# Side-chain changes in a nanobody against a MoaD family protein

Target, a MoaD family protein from Methanosarcinales (possibly one domain of it): MVIVKFFSTLRNITEVREAIIEQEGSVYDILNALLSNYGDLKEAIFDEKGDIYINILLNGRNIEYLNGPATMVSQHDTLYLFPPIAGG

Starting nanobody: QVKLEESGGGLVQAGGSLRLSCAASGRTSSIYFVGWFRQTPGKERELVAAIDYVIREDHYADSVKGRFTISRDNAKSTVYLQMNSLKPEDTAVYYCAAAVRGELRFYWGPGTQVTVSS

The predicted pose of the binder on its target:
């Protein structure tokens, strides 16, 4: 199982602290799997082009220092999701 | 930009206490989440405690609840981690981390070593 933890405004959308995803795949695959139960996350995670625009840590590491959205996620991994909070 | 500097680490006997400090400088008014991660050799970093400014909630790992307290001093742009009843299992490098409005990355301090001897 992959654990996904929600922070800041994402908590208001999901109304839970975490979700469990019973599959492996890229970060992109795991985020798409979340939409089955948390459809309102779509616009919070993906821009109009379908690109991820939130902050993501895999086991406490920025995915941008790994393979970005293509980073592979295994069972027992934890994703930490942080929303893009506007600067103004 | 934000710069984070940890202090307060060291060697302590089991059952003892330490207080870690994380001093932030730069665009500190834009920080919306600040927390402490820790890492033991051979393992991934884990979130220990955090302040979520957006939902006004403190987060704690189950392994530290009741023993660790996170707090802040906004006037000094400093976040503290009070660690009581320390156990050898708490031995790790502790990192301060922050998320900033308008940016898609985390800022990290260089880390401070905490060693708890039995």

The site spanned a strand surface on the target (F7, N55, L57, Y80, F82), the loops around S8, Y53 and P83 to I85, and helical residues including R11 and E64. All structures and outcomes here were computed, and no affinity was measured. Numbering is sequential along each chain rather than by an antibody scheme. Each candidate carried one change to the template, meaning the best design up to that point.

## Y to N at position 32

The binder's Y32, in CDR1, lay against target S8 and I85 and hydrogen-bonded to the backbone of P83. Grafting N onto the template greatly loosened its predicted grip. No reliable pose emerged, perhaps because asparagine was too short to replace the ring and its hydroxyl.

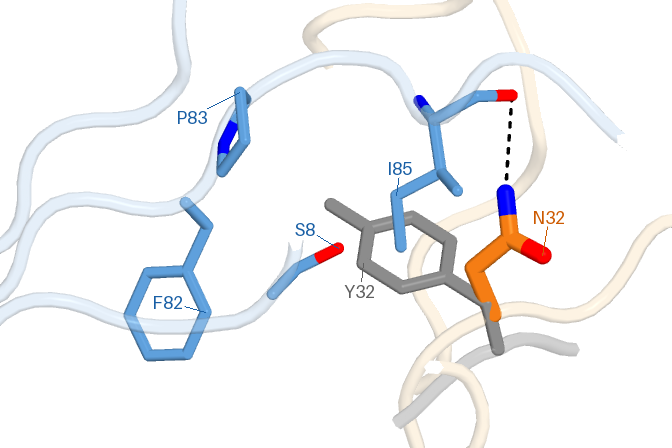
Y to N at position 32 near target S8, F82, P83 and I85, with the old side chain gray, the new one orange and target residues blue. Throughout, dashed lines are the polar contacts of just the one model drawn; the text goes by what most predictions agree on, which may be fewer bonds.

## R to W at position 101

R101, in CDR3, rested on target I85. The predicted effect of W on binding, judged against the template, was a reduction. Tryptophan still touched I85, so the contacts did not explain the loss.

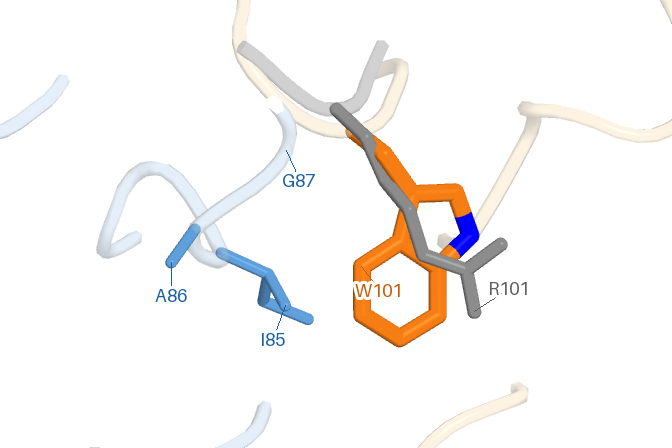
R to W at position 101, with target I85, A86 and G87.

## D to N at position 52

D52, in CDR2, sat against target S8 and hydrogen-bonded to both its backbone and side chain. With N there, modelled binding was sharply diminished, and the complex could not be placed with confidence. The two residues are similar in size, which suggested that S8 needed the charged, hydrogen-bond-accepting carboxylate.

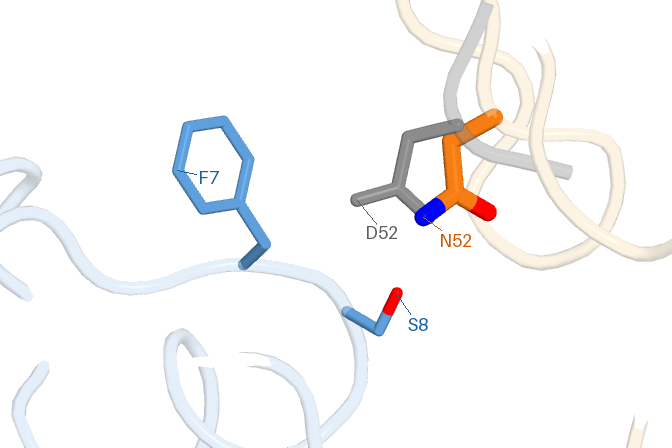
D to N at position 52, laid onto the earlier design's pose, with target F7 and S8.

## Y to R at position 32

This candidate replaced the tyrosine that bridged target S8, P83 and I85. Set against the template, its predicted binding was far inferior, with no dependable pose. Arginine has reach and can donate hydrogen bonds, so the flat aromatic ring was probably what it lacked.

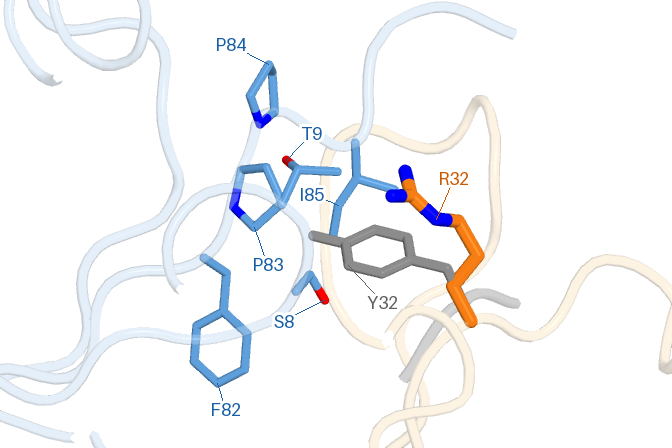
Y to R at position 32, with target S8, T9 and F82 to I85.

## R to T at position 105

R105, in CDR3, hydrogen-bonded to target N55 through its backbone. Putting T there improved the predicted grip, and this candidate became the template. Threonine kept that bond and added one to target N62, as did the binder's W108. A short polar side chain seemed to fit this spot, even though the binder's R45 now lay near the like-charged target R61.

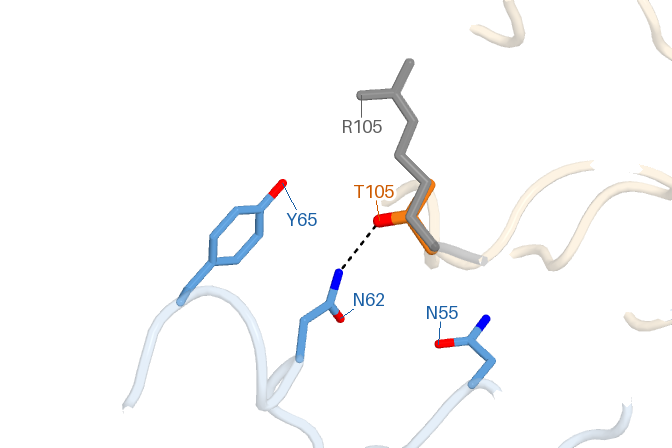
R to T at position 105, with target N55, N62 and Y65.

## F to L at position 33

F33, in CDR1, nestled against target F7 and F82. The computed effect of L was a large reduction in binding. Leucine reached both rings, but the binder's F37 lost target G60, and the backbone bond to target N55 passed from T105 to L104. The smaller, nonaromatic side chain may have let the interface shift.

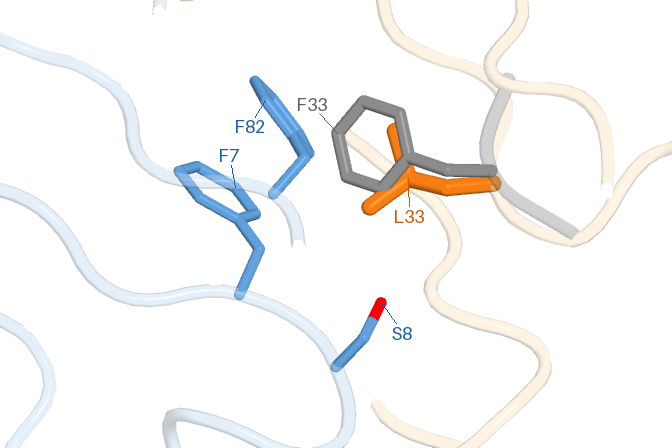
F to L at position 33, with target F7, S8 and F82.

## D to M at position 52

Here M replaced the aspartate that hydrogen-bonded to target S8. Predicted binding was greatly diminished, and no credible pose was found. Methionine presumably could not satisfy the polar groups of that serine.

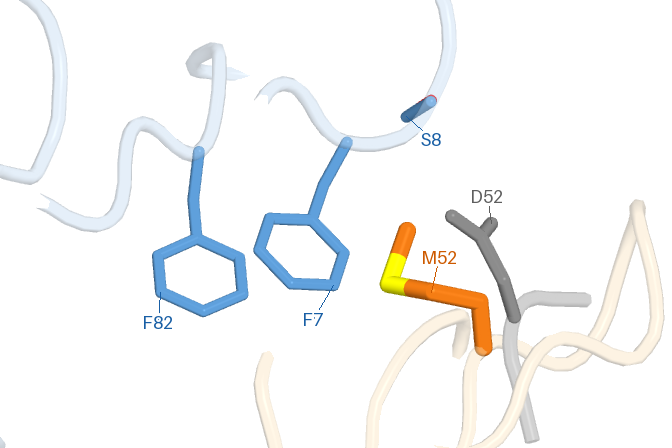
D to M at position 52, with target F7, S8 and F82.

## I to V at position 55

The binder's I55, in CDR2, leaned on target S8 and R11. The V candidate proved far inferior to the template in modelled binding. Valine touched the same residues, but T105 lost its bond to target N62 and R45 left target G60. It may have underfilled the space, though the link to those distant losses was unclear.

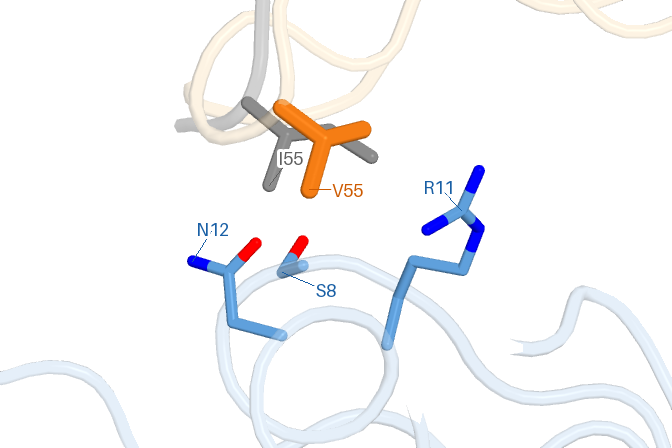
I to V at position 55, with target S8, R11 and N12.

## I to L at position 55

The same isoleucine, against target S8 and R11, was next swapped for its isomer. Grafting on L tightened the predicted grip, and the change was carried forward. Local partners stayed the same, while T105 gained a hydrogen bond to target E64 and R45 moved away from target R61. Leucine branches farther from the backbone, which may have seated the binder better.

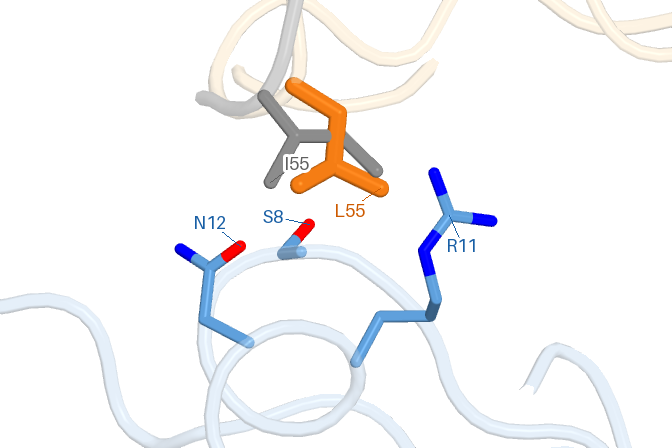
I to L at position 55, with target S8, R11 and N12.

## L to V at position 104

L104, in CDR3, was tucked against target Y53, I54 and P84. The effect of V was a steep reduction in predicted binding. Valine left those residues for target N55, touching it and bonding to it through the backbone, while the binder's F106 lost N55. It was probably too short for leucine's hydrophobic patch.

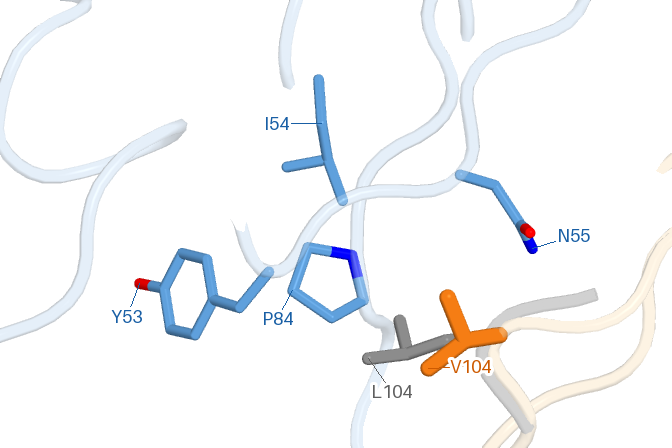
L to V at position 104, with target Y53, I54, N55 and P84.

## L to R at position 104

This candidate put R in place of the leucine covering target Y53, I54 and P84. Computed binding was heavily diminished. Arginine touched Y53 and hydrogen-bonded to the backbone of target I52 and Y53, but gave up I54 and P84. The polar bonds apparently did not repay the lost nonpolar fit.

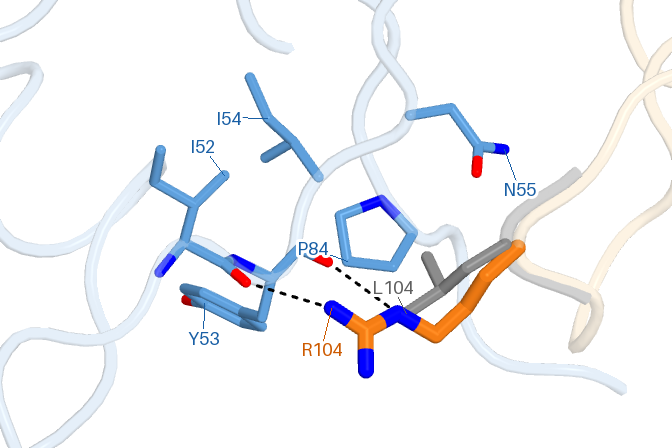
L to R at position 104, with target I52 to N55 and P84.

## R to P at position 101

R101 still lay against target I85 in the template. By comparison, the P candidate's predicted binding was far inferior. Proline kept that contact, but T105 lost its backbone bond to target N55, and the framework lost contacts with target Y80 and G60. The rigid ring may have distorted CDR3.

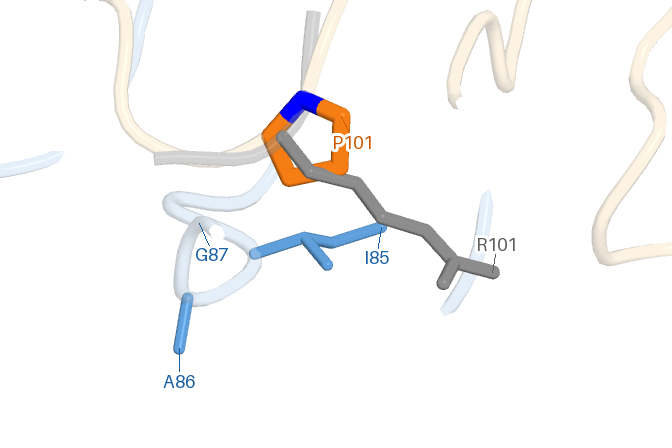
R to P at position 101, with target I85, A86 and G87.

## T to P at position 105

T105 hydrogen-bonded to target N62 and E64 and, through its backbone, to N55. Introducing P greatly weakened the modelled grip. Proline only grazed target N62, E64 and Y65, and the binder's F106 lost its backbone bond to N62. The likely cause was that proline has neither a hydroxyl nor a backbone NH.

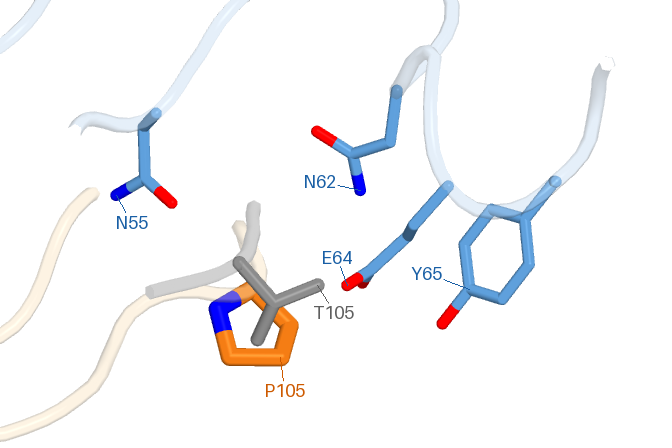
T to P at position 105, with target N55, N62, E64 and Y65.

## F to M at position 106

F106, in CDR3, contacted target N55, L57 and F82, with a backbone bond to N62. The predicted effect of M was an improvement, making this the new template. Methionine kept all of these except N55, and the binder's Y32 gained packing against target P83. A flexible hydrophobic chain may have settled onto the strands more easily than a ring.

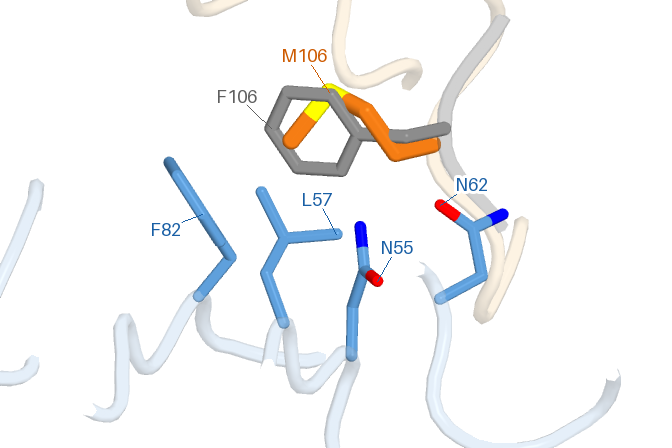
F to M at position 106, with target N55, L57, N62 and F82.

## T to R at position 105

This change restored the original arginine where threonine bonded to target N55, N62 and E64. Expected binding was strongly diminished. Arginine kept the N55 bond, formed a salt bridge with E64 and hydrogen-bonded to target Y65, but lost N62. As in the earlier comparison, a compact residue bonded to N62 seemed worth more than a long charged one.

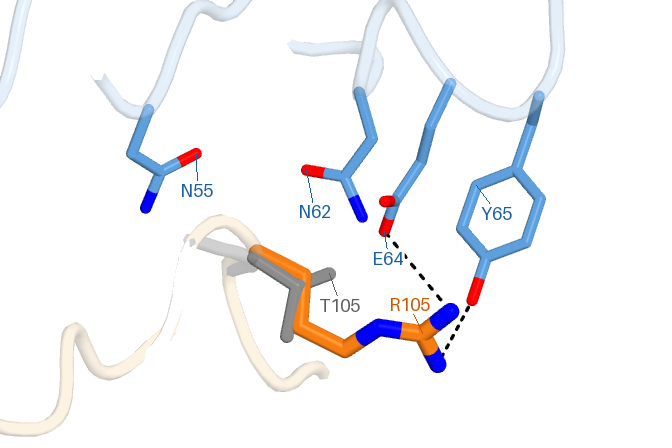
T to R at position 105, with target N55, N62, E64 and Y65.

## D to S at position 52

Serine was tried in place of the aspartate holding target S8. Against the template, its computed binding was far inferior, and its placement was unreliable. A short, neutral hydroxyl probably could not reproduce the carboxylate's bonds.

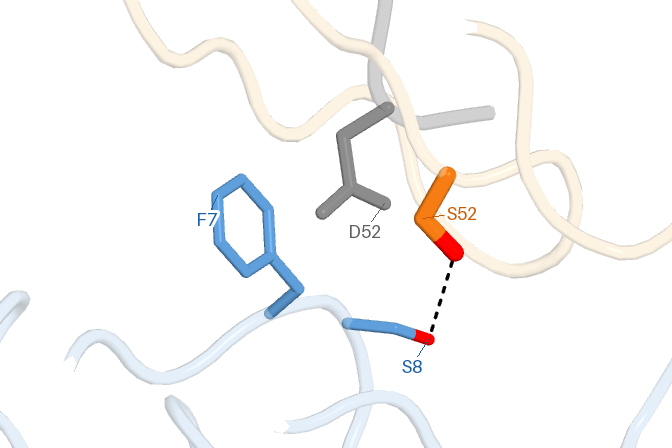
D to S at position 52, with target F7 and S8.

## L to Y at position 55

The binder's L55 sat against target S8 and R11. Grafting on Y loosened the predicted grip considerably. Tyrosine left S8 to lie against target R11 and N12, while L104 lost target Y53 and W108 lost its bond to target N62. The ring was likely too bulky for this position.

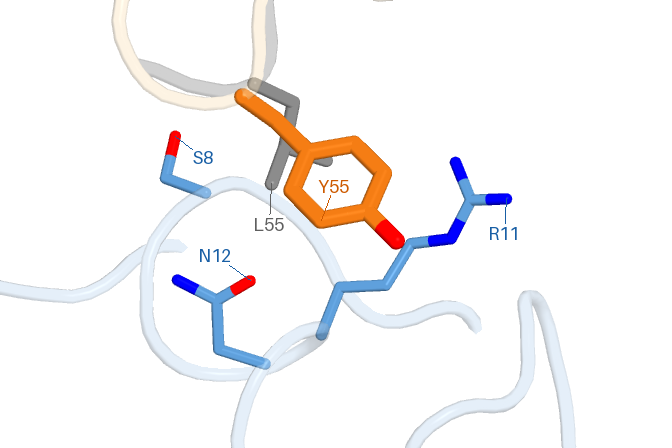
L to Y at position 55, with target S8, R11 and N12.

## D to E at position 52

This change lengthened the acid that bonded to the backbone and side chain of target S8. Its predicted effect was a large reduction in binding. Glutamate kept the backbone bond and touched target F7, but lost the side-chain bond, and the binder's V54 came off S8. Charge alone seemed insufficient without aspartate's shorter reach.

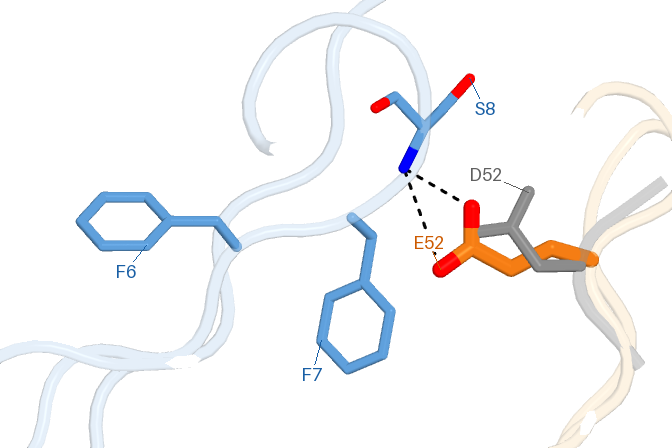
D to E at position 52, with target F6, F7 and S8.

## The resulting design

The best design overall combined R to T at position 105, I to L at position 55 and F to M at position 106. Its interface was confidently modelled, and its predicted binding was far better than that of the starting nanobody.

Final sequence: QVKLEESGGGLVQAGGSLRLSCAASGRTSSIYFVGWFRQTPGKERELVAAIDYVLREDHYADSVKGRFTISRDNAKSTVYLQMNSLKPEDTAVYYCAAAVRGELTMYWGPGTQVTVSS

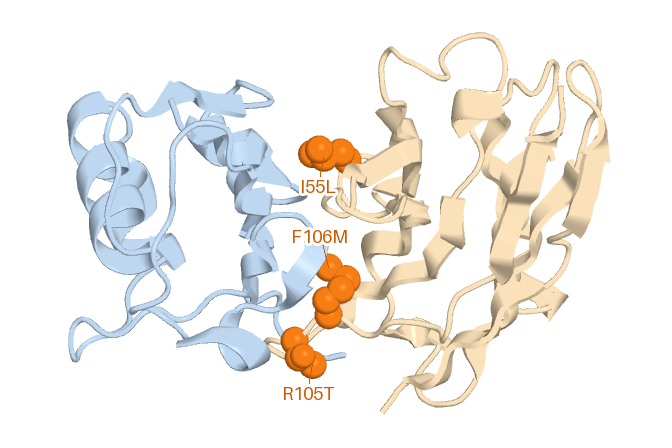
The whole final complex, with the target pale blue, the binder pale orange and the changed side chains as orange spheres.

## What this target wants from a binder

Around target S8, the predictions favored aspartate at binder position 52, tyrosine at 32 to reach across to P83 and I85, and leucine at 55 against R11. Target F7 and F82 were best served by the aromatic F33.

In CDR3, they favored leucine at 104 for target Y53, I54 and P84, the small polar threonine at 105 for N62 and E64, and flexible methionine at 106 for L57 and F82. Arginine was the best residue tried at 101. The binder's E57 salt bridges to target R11 and R17, the G102 backbone bond to target I85, and framework packing by F37, L47 and W108 were also part of the interface, but those positions were never varied.

The predictions argued against replacing D52 even with close relatives, removing the rings at 32 or 33, using valine or tyrosine at 55, shortening or charging 104, and putting proline at 101 or 105. They also disfavored arginine at 104 and 105, where new polar bonds came at the cost of existing close contacts.